The target was the Stage 0 sporulation protein A homolog from Orenia metallireducens.

Target sequence: MIEITNNNVLFVDDEELILAKIERKLNKEDFTMFFANSGREALRILKENEIAVIVIDLSMPKVNGIKLLKMINHDYPDLVKIIFSSYSDSQTMISALYSGDVYHYISKGIVNRDEGYKIEFIPVIKRAIERYNLIKENSRLKKGVIKAGLSLEG

Starting nanobody, numbered sequentially along the chain: QVQLVESGGGLAKPGGSLRLSCVATGTIYRINLMGWYRQAPGKDRELVAEIDSRGNTYYADSVKGRFTISRDDAKNAVYLQMSDLKSEDTAVYYCNILDFRRRGYRLNTADYWGQGTRVTVSS

Predicted starting complex, target first:
Amino acid sequence: MIEITNNNVLFVDDEELILAKIERKLNKEDFTMFFANSGREALRILKENEIAVIVIDLSMPKVNGIKLLKMINHDYPDLVKIIFSSYSDSQTMISALYSGDVYHYISKGIVNRDEGYKIEFIPVIKRAIERYNLIKENSRLKKGVIKAGLSLEG
Amino acid sequence: QVQLVESGGGLAKPGGSLRLSCVATGTIYRINLMGWYRQAPGKDRELVAEIDSRGNTYYADSVKGRFTISRDDAKNAVYLQMSDLKSEDTAVYYCNILDFRRRGYRLNTADYWGQGTRVTVSS
Repeated sequence: MIEITNNNVLFVDDEELILAKIERKLNKEDFTMFFANSGREALRILKENEIAVIVIDLSMPKVNGIKLLKMINHDYPDLVKIIFSSYSDSQTMISALYSGDVYHYISKGIVNRDEGYKIEFIPVIKRAIERYNLIKENSRLKKGVIKAGLSLEG
Repeated sequence: QVQLVESGGGLAKPGGSLRLSCVATGTIYRINLMGWYRQAPGKDRELVAEIDSRGNTYYADSVKGRFTISRDDAKNAVYLQMSDLKSEDTAVYYCNILDFRRRGYRLNTADYWGQGTRVTVSS
């Protein structure tokens, strides 16, 4: 059973009202929320904090979402990435999926329905947190095996 | 303390009109979401309409084309113009303001609700 040691979730959307709706609906959940309203702010938060899951709007007009995803994938390969967008079969979503590092996609339409939060948004975030902690535990175990192997050789 | 004072409810005939008003007392931030919810007897509270600080609006399908939401930021007020009223519109109507501000990485929100104003549409 994997212990959850990091439950930090970063929400990125240039619409502050979307972020406020998310906070209102999720503030009773047992994970820590970080909020950014730009790609630059998101990158600053990622640099200053260990984030397990990012929920990112690819529709932000001032930020090329695909370019931001590529930067994040390069610098934060273990970060679990969820797309949160109004465009469910758009060229933007197709390009993001082609990049190969997106864990899940959630349509923004669900923020207008209470059941969307309970049935999809919250469970997806919880599974993403578990995935991150599994990735980090596997990395820890692999490092332990390597160190033990080197010690035995010496 | 922010308090929301609703007015404008009452009795209407089918096909009639009413205008709901809600005025916030106290200080709210520049960026917020104002809206109207309603609750009929024995039913859950449901969103009727909302309007953000930039004027973008959302309407429930059941009221689209008949109701219009608007806001007056100078008065900290939100309005619901209800036209072509139907018996299904009978409910207690609640004003809501979701107020918020950024504090570093955090988003502090305050969810204010009015006491409700009754709308009755009867033949």

All structures and binding outcomes described here came from computation, not from measurement.

The first variant changed the binder's Asn32 to Tyr in CDR1, and Gly104 to His and Thr109 to Ser in CDR3. It was predicted to bind far worse than the starting design and could not be placed reliably on the target. Asn32 and Gly104 had only grazed the target's Leu17 and Glu41, whereas Thr109 had rested against its Ala20 and Glu23 and hydrogen-bonded to the latter. Serine keeps the hydroxyl but lacks a methyl group for packing, although the two added rings could equally have been responsible.

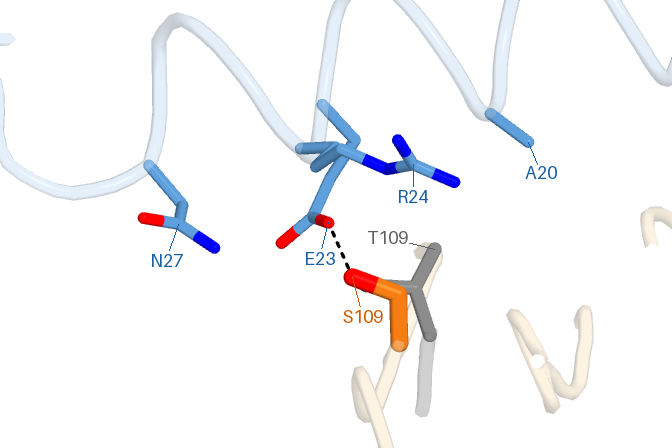
Thr109 to Ser near the target's Ala20, Glu23, Arg24 and Asn27, with the old side chain in gray, the new in orange and target residues in blue. Only one of the repeated predictions is pictured each time, with dashes for its possible hydrogen bonds; the text goes by what most predictions agree on, which may be fewer bonds.

Combining Arg54 to Ser in CDR2 with Tyr105 to Ile and Thr109 to Leu was strongly disfavored by the calculation, which found no dependable binding arrangement. Arg54 had made no lasting contact. Tyr105, however, had lain against the target's Phe34 and Ile45, hydrogen-bonded to Glu48 and paired backbone to backbone with Phe35. Neither isoleucine nor leucine has a hydroxyl, so the side-chain hydrogen bonds of both CDR3 positions were probably forfeited.

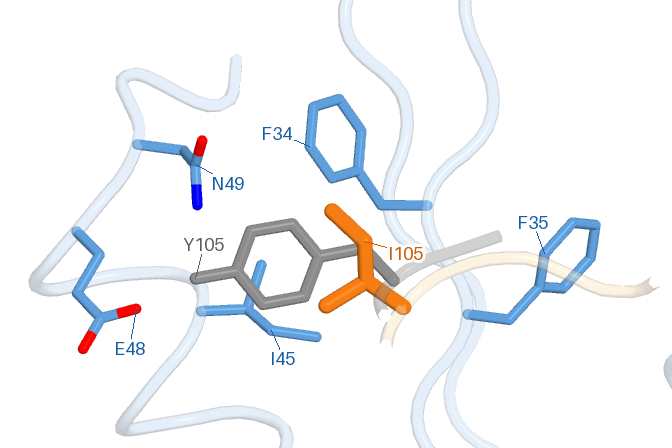
Tyr105 to Ile beside the target's Phe34, Phe35, Ile45 and Glu48.

With Phe100 to Trp alone, in CDR3, predicted affinity rose. The phenylalanine had covered Glu16, Leu17 and Ala20 on a target helix; tryptophan kept these contacts and added a hydrogen bond to Glu16. Its larger ring system carries an NH donor, which plausibly suited a hydrophobic patch bordered by an acid. Although the binder's Leu33 lost contact with the target's Lys21, and its Asp52 with Leu17, this variant became the current lead.

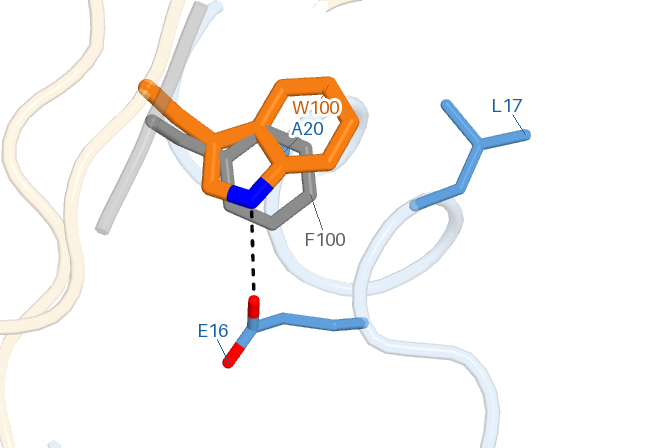
Phe100 to Trp with the target's Glu16, Leu17 and Ala20.

On that background, Leu33 to Arg in CDR1, Glu50 to Lys in CDR2 and Arg102 to Ser in CDR3 together ranked far worse, leaving the binder's placement uncertain. In the current lead, Leu33 touched the target's Leu17 and Glu50 formed a salt bridge with its Lys21. Arg102 bridged to the target's Glu16 and Glu41, and both contacted Phe35 and hydrogen-bonded to its backbone. The substitutions probably spoiled charge complementarity, bringing positive groups near Lys21 while removing one from the acids.

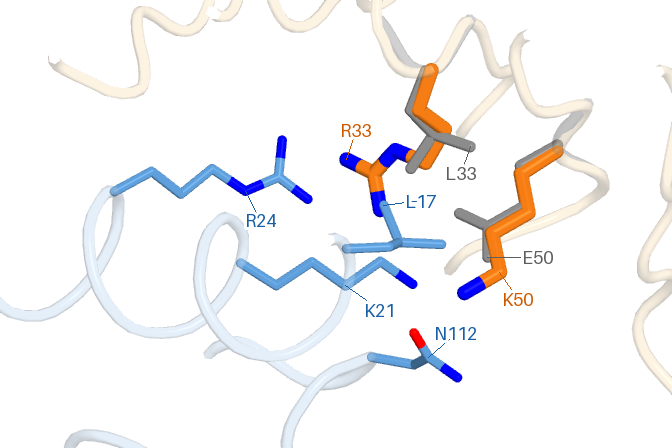
Leu33 to Arg and Glu50 to Lys, overlaid on the earlier design's pose, near the target's Leu17, Lys21 and Arg24.

A variant carrying Leu98 to Tyr, Arg102 to Tyr and Thr109 to Ile, all in CDR3, was predicted to be highly damaging and yielded no trustworthy complex. Leu98 had fitted against the target's Ala20, Lys21 and Arg24, where tyrosine may have been too bulky. Tyr102 could not replace the arginine's salt bridges, nor Ile109 the threonine's hydrogen bond, and these effects could not be separated.

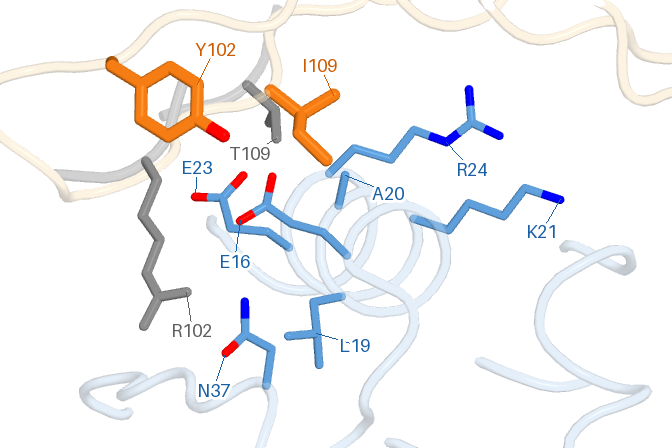
Arg102 to Tyr and Thr109 to Ile, overlaid on the earlier design's pose, near the target's Glu16, Ala20 and Glu23.

The CDR3 substitutions Arg101 to Glu, Arg102 to Lys and Leu107 to Phe were jointly predicted to be advantageous. Position 101 had no persistent target contact before or after. Lys102 kept only the salt bridge to the target's Glu41. Phe107 retained the leucine's contacts with the target's Glu16, Leu19, Glu23 and Phe35 and also reached Ala20, perhaps filling the space between helix and strand more fully. Elsewhere, the binder's framework Asp44 came to lie against the target's Arg113 and hydrogen-bonded to the backbone of Asp114, despite the like charge of that residue. No single substitution could be credited, and all three were carried forward in the current lead.

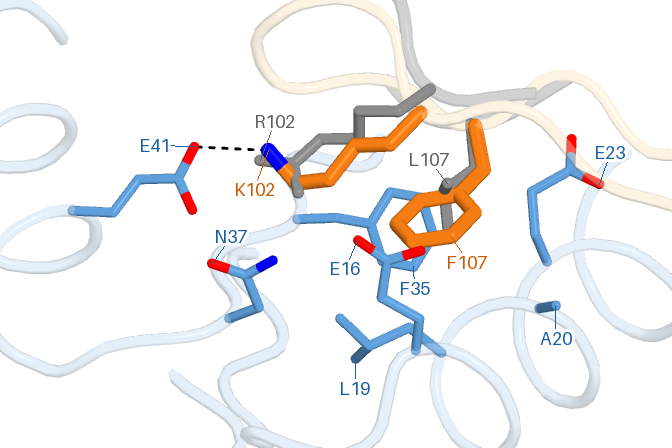
Leu107 to Phe and Arg102 to Lys among the target's Glu16, Leu19, Ala20, Glu23, Phe35 and Glu41.

Predicted affinity fell sharply when Gly104 to Leu, Tyr105 to Phe and Asp111 to Gly were introduced together in CDR3, and no convincing complex emerged. Gly104 had only skimmed the target's Phe35 and Glu41. Phenylalanine preserved the ring at 105 but not the hydroxyl available to the target's Glu48, while glycine at 111 could not reproduce the aspartate's packing and salt bridge with its Arg24. Losing these polar anchors was a likely, though untested, explanation.

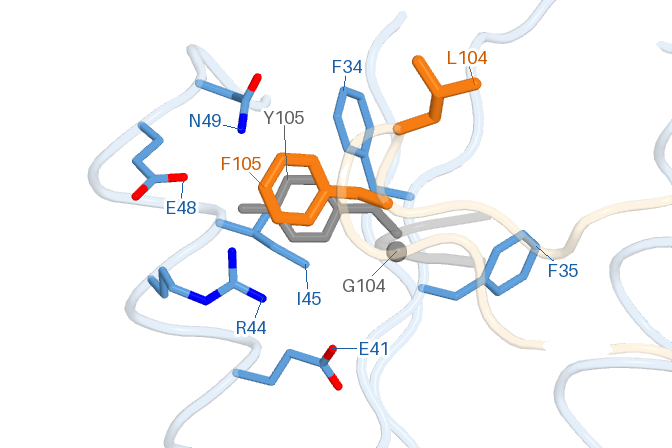
Tyr105 to Phe and Gly104 to Leu near the target's Phe34, Phe35, Glu41, Ile45 and Glu48.

Arg106 to Lys, a single CDR3 substitution, ranked worse than the current lead. The arginine had brushed Thr32, Met33 and Phe35 on the target's strand, and the lysine hydrogen-bonded to the Met33 backbone. The binder's Lys102 gained contact with the target's Glu16, while its Asp44 lost contact with Arg113. These shifts did not clearly explain the result, but showed that an extra hydrogen bond need not improve a design.

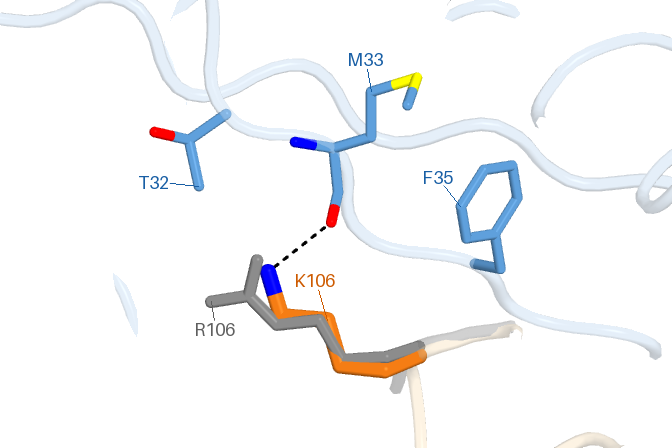
Arg106 to Lys alongside the target's Thr32, Met33 and Phe35.

The variant with only Tyr58 to Asp, in CDR2, was predicted to bind far worse. Both side chains made just marginal contact with the target's Asn112. The losses lay in the binder's framework: Tyr37 no longer hydrogen-bonded to the target's Arg24, and Asp44 gave up its contacts with Arg113 and the Asp114 backbone. Replacing an aromatic ring with a small acid may therefore have altered how the framework sat against the target.

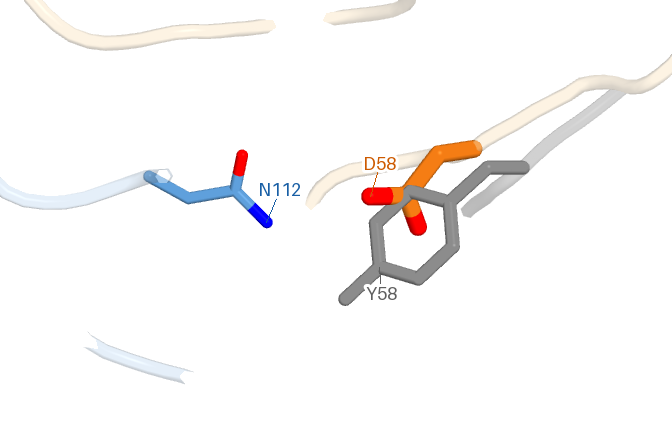
Tyr58 to Asp near the target's Asn112.

The calculation heavily disfavored the combination of Trp100 to Ile, Tyr105 to Asn and Phe107 to Trp, for which the binding geometry was unresolved. Isoleucine could not offer the tryptophan's hydrogen bond to the target's Glu16, asparagine had little surface to lay against its Phe34 and Ile45, and tryptophan may have overfilled the site by its Leu19 and Phe35. Any of these could have contributed.

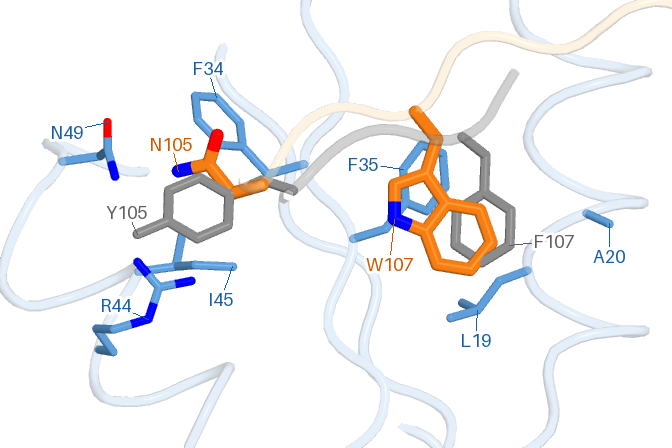
Tyr105 to Asn and Phe107 to Trp near the target's Leu19, Ala20, Phe34, Phe35 and Ile45.

Tyr29 to Ser in CDR1, accompanied by Gly104 to Arg and Arg106 to Lys, ranked far worse and gave no reliable model of the complex. Tyr29 had no stable contact with the target, and the other two positions had touched it only lightly. Lys106 had already been disfavored alone, but the contacts did not account for so large a decline.

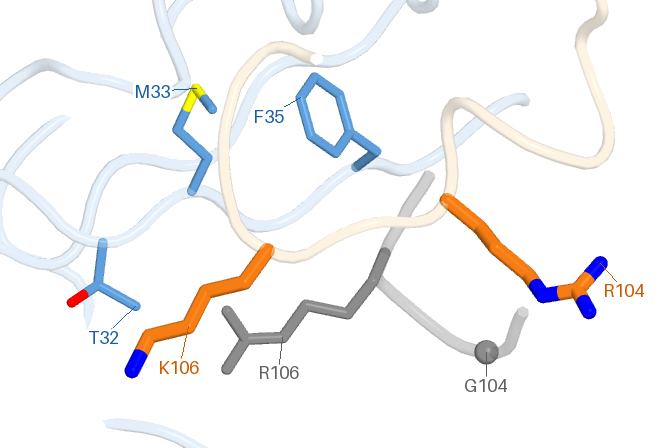
Gly104 to Arg and Arg106 to Lys, overlaid on the earlier design's pose, beside the target's Thr32, Met33 and Phe35.

Introducing Asn96 to Glu, Tyr105 to Arg and Asp111 to Glu into CDR3 caused a large fall in predicted affinity, with no well-defined placement. Asn96 and Asp111 had both engaged the target's Arg24, by hydrogen bond and salt bridge respectively. Glutamate suits arginine in charge, but its extra length may have upset that geometry. Arg105 might have paired with the target's Glu48, yet lacked an aromatic ring for its Phe34 and Ile45.

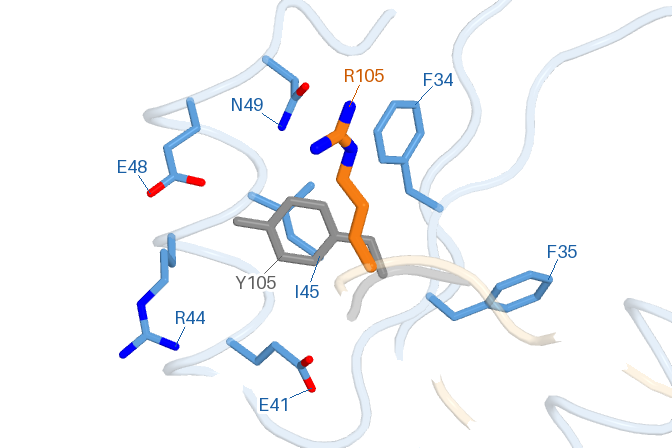
Tyr105 to Arg near the target's Phe34, Glu41, Arg44, Ile45 and Glu48.

Asn96 to Trp, Leu98 to Met and Phe107 to Tyr were together predicted to be severely damaging, and the binder could not be positioned with confidence. Tryptophan put a bulky ring where a small amide had bonded to the target's Arg24. Methionine replaced the branched leucine lying on the same helix, and tyrosine added a hydroxyl near the target's hydrophobic Leu19 and Phe35. Crowding was plausible, but could not be assigned to one position.

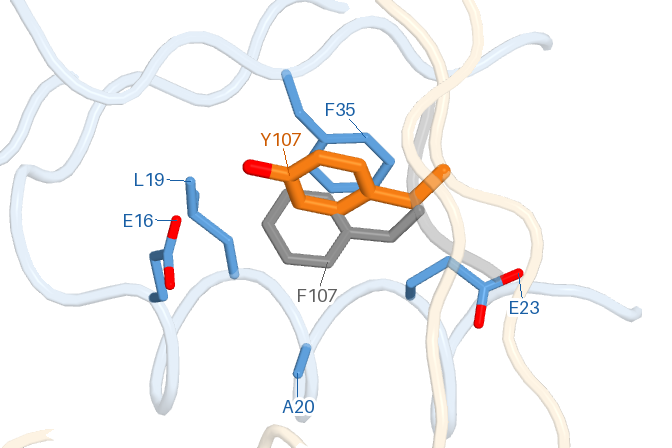
Phe107 to Tyr among the target's Glu16, Leu19, Ala20, Glu23 and Phe35.

Tested by itself, Gly104 to Arg was predicted to bind worse. Like the glycine, the arginine only grazed the target's Phe35 and Glu41, forming no salt bridge, and the binder's Asp44 lost its contacts with the target's Arg113 and Asp114. Glycine may have permitted a loop shape that larger residues disturb, consistent with the poor results of every variant that replaced it.

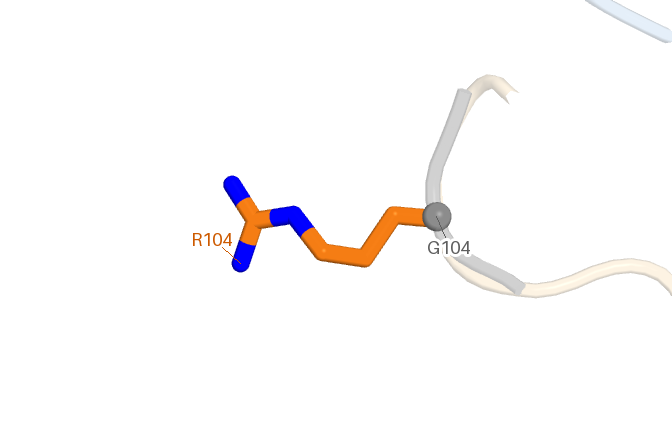
Gly104 to Arg, with no target residue close enough to be drawn.

Met34 to Lys, in CDR1, was disfavored by the calculation. Neither residue contacted the target consistently, and the binder's Lys102 even gained contact with the target's Glu16, so the interface did not explain the result. This position usually points into a nanobody's core, where a charge could be destabilizing.

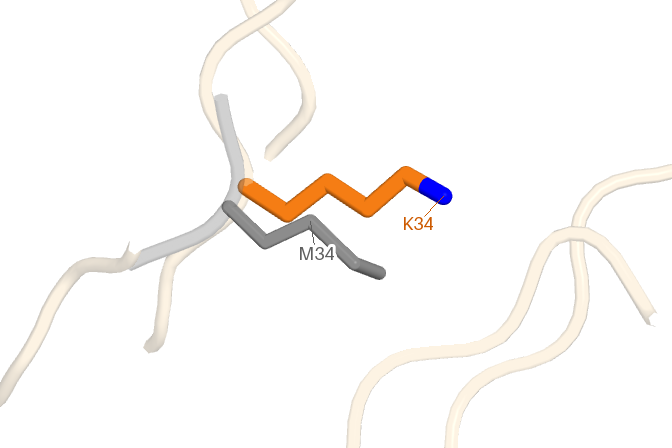
Met34 to Lys, with no target residue near enough to be shown.

The best design overall thus carried Phe100 to Trp, Arg101 to Glu, Arg102 to Lys and Leu107 to Phe. It ranked far better than the start, and its interface was predicted with confidence.

Final sequence: QVQLVESGGGLAKPGGSLRLSCVATGTIYRINLMGWYRQAPGKDRELVAEIDSRGNTYYADSVKGRFTISRDDAKNAVYLQMSDLKSEDTAVYYCNILDWEKRGYRFNTADYWGQGTRVTVSS

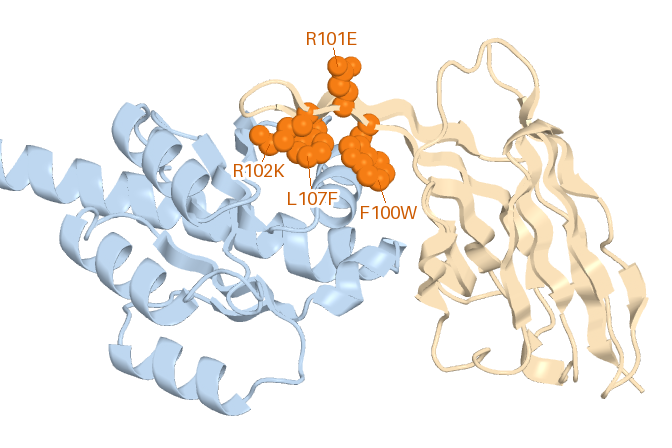
The whole final complex, with the target in pale blue, the binder in pale orange and the side chains that differ from the start as orange spheres.

Against this target, the predictions favored a CDR3 presenting hydrophobic side chains edged by polar groups. Trp100, the only improvement isolated by a single substitution, covered the target's Leu17 and Ala20 while bonding to Glu16. The best design also placed the binder's Leu98 on that helix, Phe107 against the target's Leu19 and Phe35, and Tyr105 across its Phe34 and Ile45 with a hydrogen bond to Glu48. Its polar groups were matched to the target's: Lys102 to Glu41, Glu50 to Lys21, Thr109 to Glu23, and Tyr37, Asn96 and Asp111 to Arg24. The framework's Asp44, Arg45 and Leu47 added contacts along the target's Asn112 to Glu115.

The predictions also favored retaining the binder's Met34, Tyr58, Gly104 and Arg106, despite their having little or no target contact. They argued against removing the ring or hydroxyl at 105, the hydroxyl at 109 or the positive charge at 102, against positive charge facing the target's Lys21, and against disturbing the partners of its Arg24, although these cautions rested on variants with several substitutions at once.